# Fitting a helical minibinder to a VCBS repeat-containing protein

A tyrosine stands among the isoleucines and valines of a patch of β-strands, with charged side chains around the edges. This site belongs to a VCBS repeat-containing protein from a Verrucomicrobiota bacterium, and the binder is a 64-residue miniprotein with three helices.

Target, possibly a single domain of the protein: MQIKIFCVWLLVTVWSVEAESVKPVSIAKSDLVHAADGMPGELSCEKEINLGRGVKLAAKIEVTAKGNGTLTIGKLKVAVFDDHNDGAFYEDEMLKTDFVDIDGDGFLDLVLSGIICFTDEKGDKVVSREAFVCIYKYCGKQRFRKIYSSSDFDLEVR

Starting binder: EKRSIEEIIRILEVIVYYMDSYGVSDDELLSLLLKLVDEYASEDDRDELFAYIAPLLRRRRRRQ

Structure prediction before any mutation:
């Protein structure tokens, strides 16, 4: 009796671990708070992301008082908040930042998406709008590799 | 660099999902998917990928 119960418990436990899905996570603008030691208007968020298979990384968003902000996770640093480079900005101020397992390998991957507004030379007028999607695959060892971008708009920050 | 067909299919699905949420036209979406196939697919995989793309666009039209 005890051996049969123990074997069933082990099978259920092993199956549950192997079948355990990693829950998708999003970081929203509403998750940002005033930086405790920052200048007035500076915002930040730090969130532990369970990427799966025992890997957890801190996702840190830091926004300057000017409204430019970056996401840092592992070795990746990308501009996700109100990027003013090349006469462009994000329509909703922040790219949608989703951690989703795109290929079923048990690790969450990073998908950045939103609408990029391009302005004239003066910055006075939006002259075009472009839907944007960029995909970073988790490759182990705190590394993310860009596997797709819908345009040449460069998000990466050294 | 060329990618495996499995990786390309997953990227196609992500593109369709996110671009739908932003209201991208059928023509613009098709252009993005064909550009992806042209850049990353081997010649041997192209016909299979095109066969995969058609149902993705058909599902999108039914939702709209």
């Amino acid at each position: 009796m005890q051996i049969k119960i123990f074997c069933v418990w082990l099978l259920v436990t092993v199956w549950s671990v192997e079948a355990e899905s990693v829950k998708p996570v999003s970081i929203a603008k509403s998750d940002l708070v005033h930086a405790a030691d920052g200048m007035p208007g500076e915002l930040s968020c730090e969130k532990e992301i369970n990427l799966g298979r025992g890997v957890k990384l801190a996702a840190k968003i830091e926004v300057t008082a000017k409204g430019n902000g970056t996401l840092t996770i592992g070795k990746l640093k990308v501009a996700v908040f109100d990027d003013h480079n090349d006469g462009a900005f994000y329509e909703d101020e922040m790219l949608k930042t989703d951690f989703v397992d795109i290929d079923g390998d048990g690790f969450l991957d990073l998908v950045l998406s939103g609408i990029i507004c391009f302005t004239d030379e003066k910055g006075d007028k939006v002259v075009s709008r472009e839907a944007f999607v960029c995909i970073y695959k988790y490759c182990g060892k705190q590394r993310f590799r860009k596997i797709y971008s819908s345009s040449d708009f460069d998000l990466e920050v050294r | 660099e060329k990618r495996s067909i499995e990786e390309i299919i997953r990227i196609l699905e992500v593109i369709v999902y996110y671009m739908d949420s932003y209201g991208v036209s059928d023509d613009e979406l098709l252009s993005l998917l064909l550009k992806l196939v042209d850049e990353y697919a081997s010649e041997d995989d192209r016909d299979e990928l095109f066969a995969y793309i058609a149902p993705l666009l058909r599902r999108r039209r039914r939702r709209q």

All structures here are computed, and each change in binding reflects how a structure prediction rates that mutant's interface, not a measurement.

The binder's first helix lies across the strands. Its Ile11 and Ile15 meet the target's Tyr148, Val14 and Met19 cover neighboring hydrophobic residues, and Tyr18 and Tyr22 hydrogen-bond to the target's Asp98 and Ser113, respectively. The second helix lies beside target Tyr148 and Ser150. Each mutant is compared with the working design, the best so far. Substitutions are always in the binder, and residues numbered above 64 are always the target's.

## The contact faces of helices 1 and 2

The first mutant combines Arg3 to Lys, Val14 to Asp and Tyr22 to Phe. Computed binding falls sharply. No reliable complex is predicted, so only the old contacts offer clues. Arg3 held the backbone of Ile147, Val14 nestled against Ile102, Val111 and Ile135, and Tyr22 hydrogen-bonded to Ser113 and the Gly114 backbone. Burying a charge at position 14 and removing the tyrosine hydroxyl are both plausible costs.

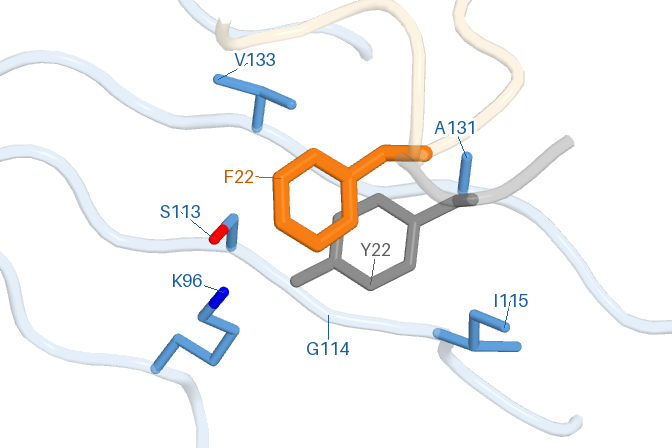
Tyr22 to Phe near target Ser113, Gly114 and Ile115, with the old side chain gray, the new one orange and target residues blue. These views use one predicted model apiece and draw its polar contacts as dashes; the text follows the consensus of the predictions, so the two can differ.

With Glu7 to Phe, Ile11 to Phe and Leu32 to Ile, computed binding goes down. Phe7 trades a salt bridge with Arg145 for packing on Asp103, Phe11 adds contacts with Ile102 and Ile135, and Ile32 meets Tyr148 instead of Ser150. However, the binder shifts, Arg3 releases Ile147 and Val14 leaves Ile135. The bulky rings may gain their contacts by displacing the helix.

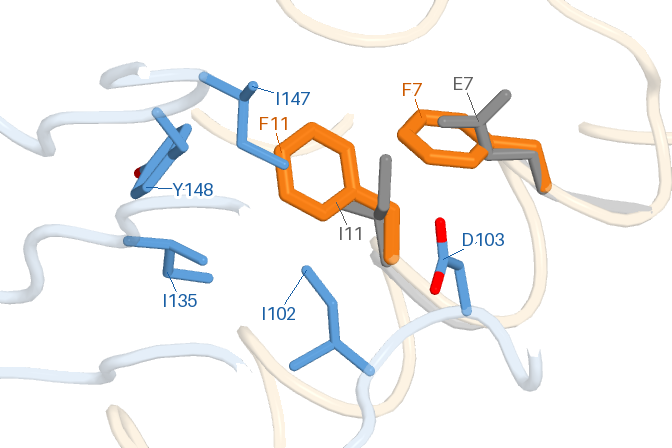
Ile11 to Phe and Glu7 to Phe near target Ile102, Asp103 and Tyr148, with the old binder laid onto the new pose.

Leu30 to Arg together with Leu36 to Ala raises computed binding. Position 30 has no lasting target contact in either form. Leu36 packed against Tyr148, which alanine only grazes, while binder Tyr18 gains contact with Lys96. A smaller side chain may let the helices settle more comfortably, though neither substitution is tested alone. Both enter the working design.

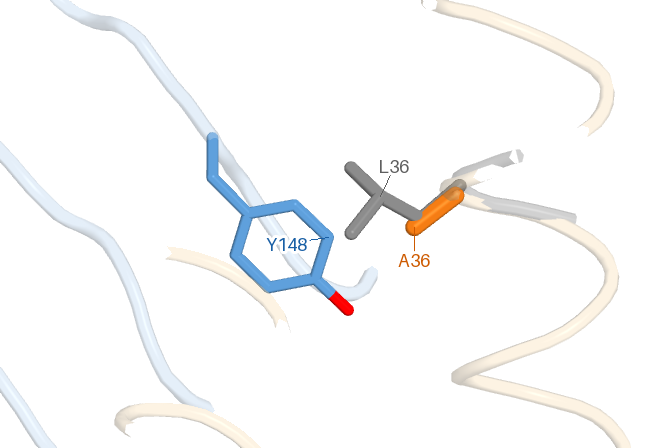
Leu36 to Ala beside target Tyr148, with the old binder laid onto the new pose.

Pairing Glu6 to Ser with Tyr40 to Lys sends computed binding far down. The prediction no longer places the binder with confidence. Glu6 had no steady partner and Tyr40 only brushed Ile147, Tyr148 and Ser149, so the contacts do not explain the loss.

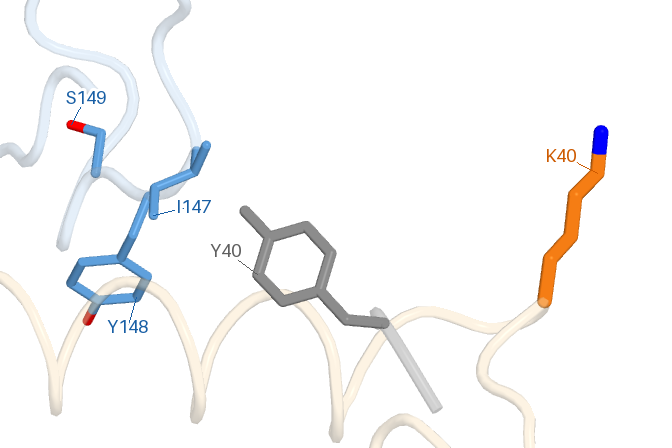
Tyr40 to Lys near target Ile147, Tyr148 and Ser149, with the mutant laid onto the earlier pose.

## Around target Asp98 and the ends of the binder

The next mutant carries Tyr18 to Arg, Met19 to Trp and Tyr40 to Gly, and computed binding drops steeply. Again, no dependable pose emerges. Tyr18 had spanned Lys96, Val111, Ser113 and Val133 while bonding to Asp98, and Met19 had covered Ala131, Phe132 and Val133. Arginine may replace the ring poorly, tryptophan may crowd the strand, and glycine tends to destabilize helices.

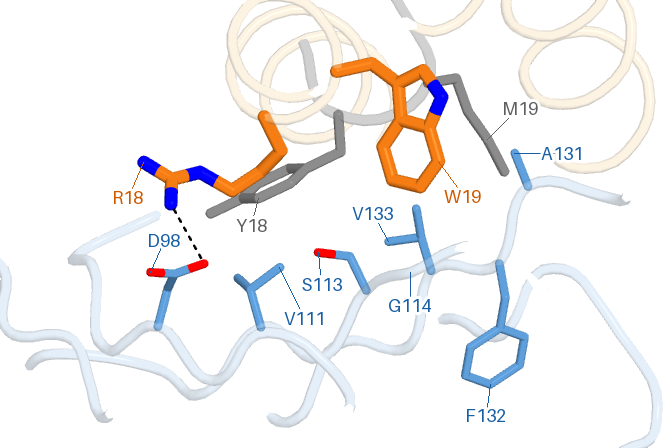
Tyr18 to Arg and Met19 to Trp near target Asp98, Val111, Phe132 and Val133.

Tyr18 to Val with Tyr40 to Ala also lowers computed binding greatly. Valine still touches Val111, Ser113 and Val133 but reaches neither Lys96 nor Asp98, and Ala40 has no stable contact. The binder shifts, with Ile11 leaving Ile147 and Met19 leaving Ala131 and Phe132. A short hydrophobic side chain appears insufficient at position 18.

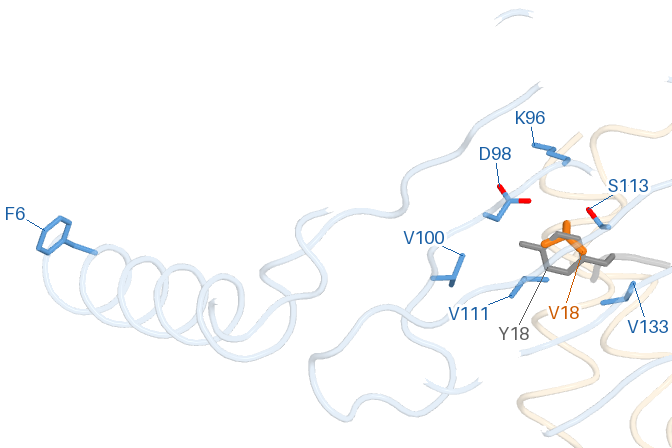
Tyr18 to Val among target Lys96, Asp98, Val111, Ser113 and Val133.

Computed binding holds steady with Glu7 to Val and Arg63 to His. The salt bridge to Arg145 disappears and Val14 loses contact with Val111, while position 63, on the third helix, remains unengaged. The ion pair seems dispensable, perhaps because water competes for such peripheral charges. The working design is unchanged.

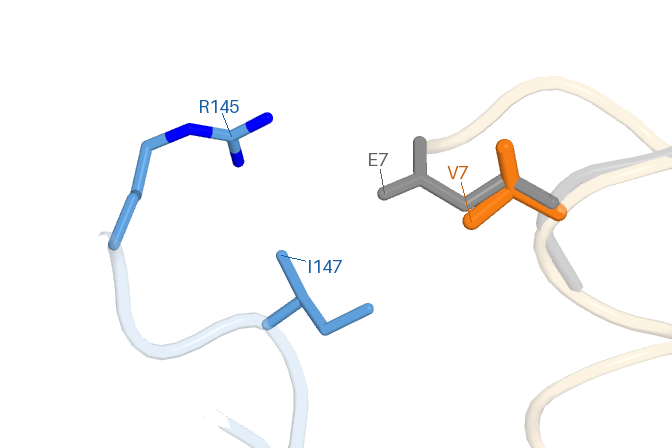
Glu7 to Val near target Arg145 and Ile147.

When Tyr18 to Gln accompanies Arg63 to Val, computed binding goes down by a wide margin. Glutamine hydrogen-bonds to both Asp98 and Ser113 but loses the packing on Lys96 and Val133, and binder Ile11, Met19 and Tyr22 also give up contacts. Since position 63 does not engage the target, the missing ring is the likelier cause. Hydrogen bonds alone apparently cannot replace it.

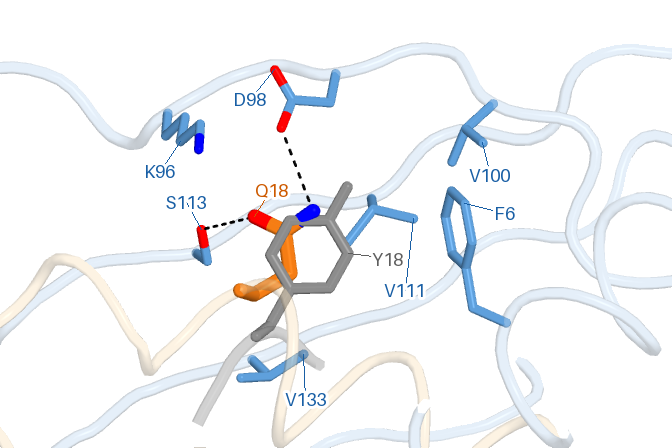
Tyr18 to Gln near target Lys96, Asp98, Ser113 and Val133.

## The strand edge and the neighboring sheet

Leu32 to Met, Tyr40 to Arg and Pro55 to Glu together bring computed binding up. Leu32 had only skimmed the target in the working design, whereas Met32 packs on Ala131 and Ser150 and forms a backbone hydrogen bond with Tyr148. Arg40 bonds to the Ile147 backbone, which Arg3 releases. Binder Lys35 now bonds to the Ser149 backbone, and Ala36 packs on Tyr148. Glu55 makes no steady contact. Closer engagement of the second helix probably accounts for the gain, and all three substitutions are kept.

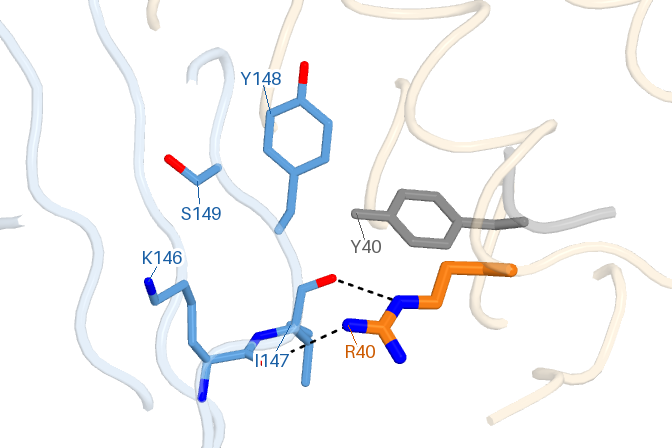
Tyr40 to Arg beside target Ile147, Tyr148 and Ser149.

For Tyr18 to His with Val24 to Ala, the result is a large fall in computed binding. Histidine stays on Val111 and Ser113 but loses Lys96 and the bond to Asp98. Position 24, in a loop, only grazes Ala131 either way. A shorter ring evidently struggles to reproduce tyrosine's reach.

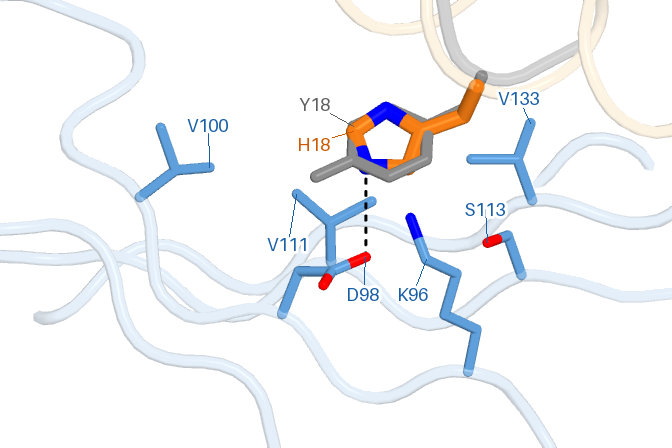
Tyr18 to His near target Lys96, Asp98, Val111 and Ser113.

Arg3 to Leu plus Glu7 to Met makes computed binding go up. Arg3 sat near the like charge of Arg145, and leucine removes that repulsion while lightly touching Ile147. Glu7 had by now lost its salt bridge, and methionine packs against Asp103 and Lys137. Either change could contribute, and both pass into the working design.

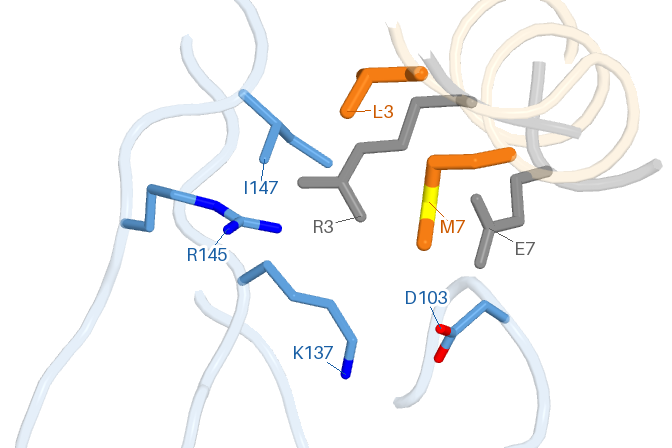
Glu7 to Met and Arg3 to Leu near target Asp103, Lys137, Arg145 and Ile147.

## Around target Tyr148 and Ile102

Ile11 to Leu and Arg40 to Ser leave computed binding about level. Leucine keeps Ile135 and Tyr148 but loses Ile147, and serine gives up the hydrogen bond to that residue's backbone. Position 11 seems to accept another aliphatic shape, and the Arg40 bond appears nonessential. Neither substitution is retained.

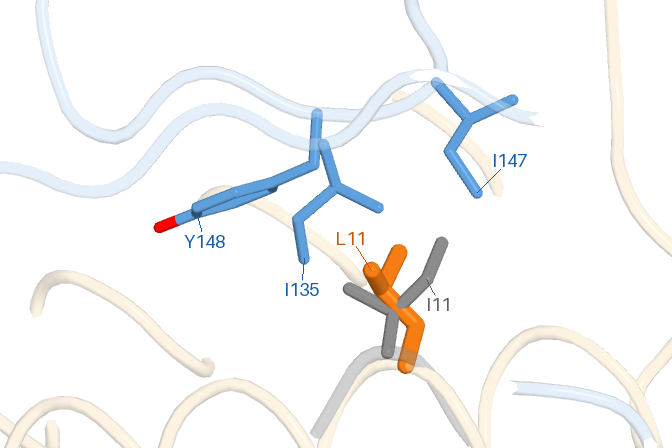
Ile11 to Leu near target Ile135, Ile147 and Tyr148.

Computed binding plunges with Ile15 to Tyr and Lys35 to Trp. Tyr15 keeps Val133 and Tyr148 and extends to Ser150, but Trp35 loses lysine's hold on Ser149 and Ser150. Binder Met32 also loses Ala131 and its backbone bond to Tyr148. The added bulk may pry the second helix away.

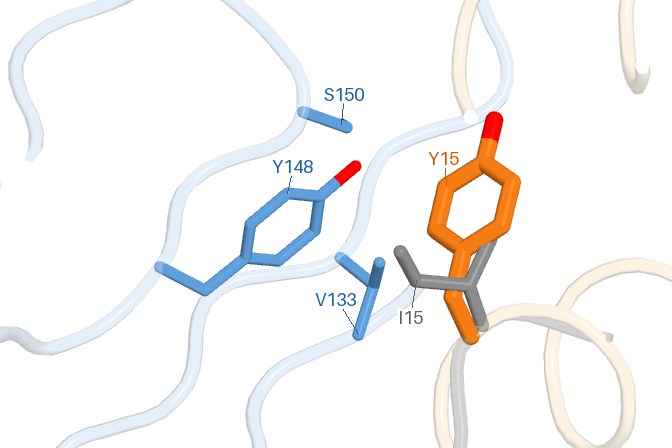
Ile15 to Tyr near target Val133, Tyr148 and Ser150.

Met7 to Asp with Val14 to Thr produces no appreciable change in computed binding. Asp7 exchanges methionine's packing for an awkward approach to the negative Asp103, so position 7 looks permissive. Threonine loses Ile102 but stays on Val111 and Ile135, probably because it shares valine's branched shape and carries no charge. The working design stands.

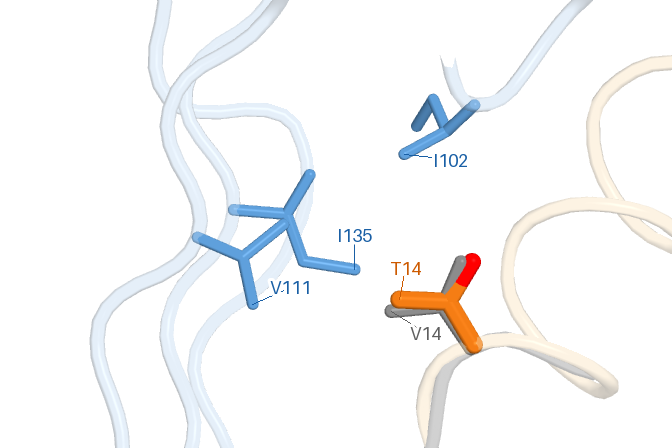
Val14 to Thr among target Ile102, Val111 and Ile135.

After Arg10 to Asn and Lys35 to Met, computed binding is much the same. Asn10 remains against Asp103 and adds Ile102. Met35 loses the Ser149 hydrogen bond but packs on Tyr148 and Ser150, suggesting that a long, flexible side chain can serve here without a charge. These substitutions are not adopted.

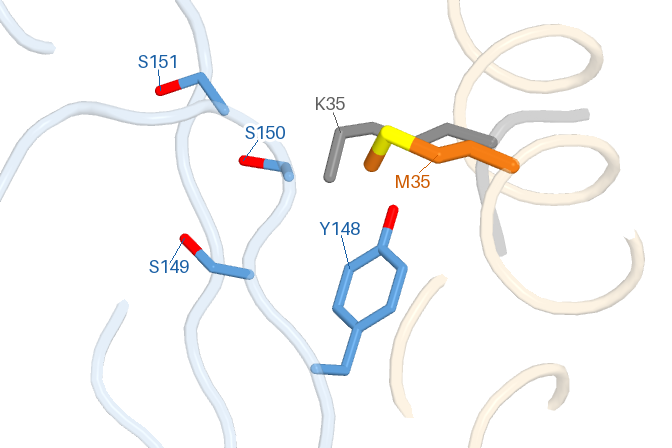
Lys35 to Met near target Tyr148, Ser149 and Ser150.

Combining Glu1 to Asp with Ile15 to Asn takes computed binding down. Position 1 loses only a glancing contact with Arg145. Asn15 hydrogen-bonds to Tyr148 but abandons Val133, and Met32 leaves Ala131. The new bond probably fails to repay the cost of putting an amide in hydrophobic surroundings.

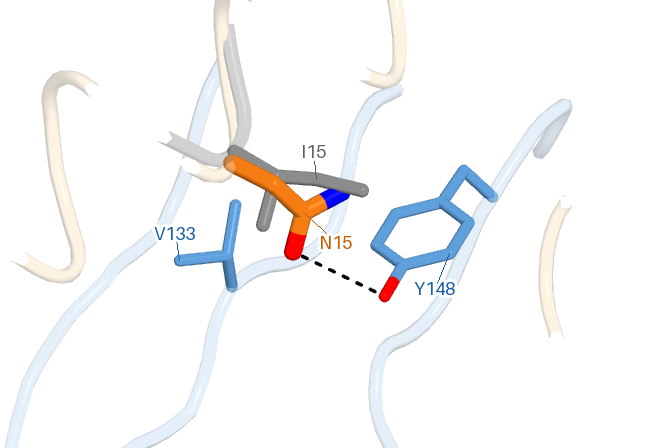
Ile15 to Asn near target Val133 and Tyr148.

## What the site asks of a binder

The best design carries Arg3 to Leu, Glu7 to Met, Leu30 to Arg, Leu32 to Met, Leu36 to Ala, Tyr40 to Arg and Pro55 to Glu. Its computed binding is far above that of the starting binder, and its interface is predicted with confidence.

Final binder: EKLSIEMIIRILEVIVYYMDSYGVSDDELRSMLLKAVDERASEDDRDELFAYIAELLRRRRRRQ

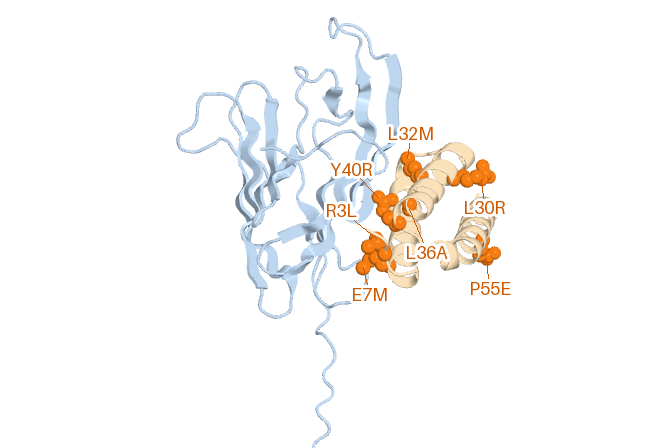
The final complex, with the target pale blue, the binder pale orange and side chains that differ from the start as orange spheres.

The predictions favor keeping the central face of the first helix. Tyr18 has the strongest support: its ring covers target Val111 and its hydroxyl can reach Asp98, and every mutant replacing it fares much worse, although each carries other substitutions. Positions 11 and 15 suit medium-sized aliphatic residues against target Tyr148, and position 14 a small, branched, uncharged one. Met19 and Tyr22 are worth preserving, though the evidence for each is indirect.

On the second helix, the favored combination is methionine at 32, a long flexible residue at 35 and alanine at 36, with arginine at 40 useful for reaching the target backbone but replaceable. Peripheral positions 7 and 10 allow more variety, and a neutral residue at 3 avoids repulsion from target Arg145. The predictions caution against bulky aromatics at 11, 15, 19 and 35, a charge at 14, and trading the packing at 15 or 18 for a hydrogen bond.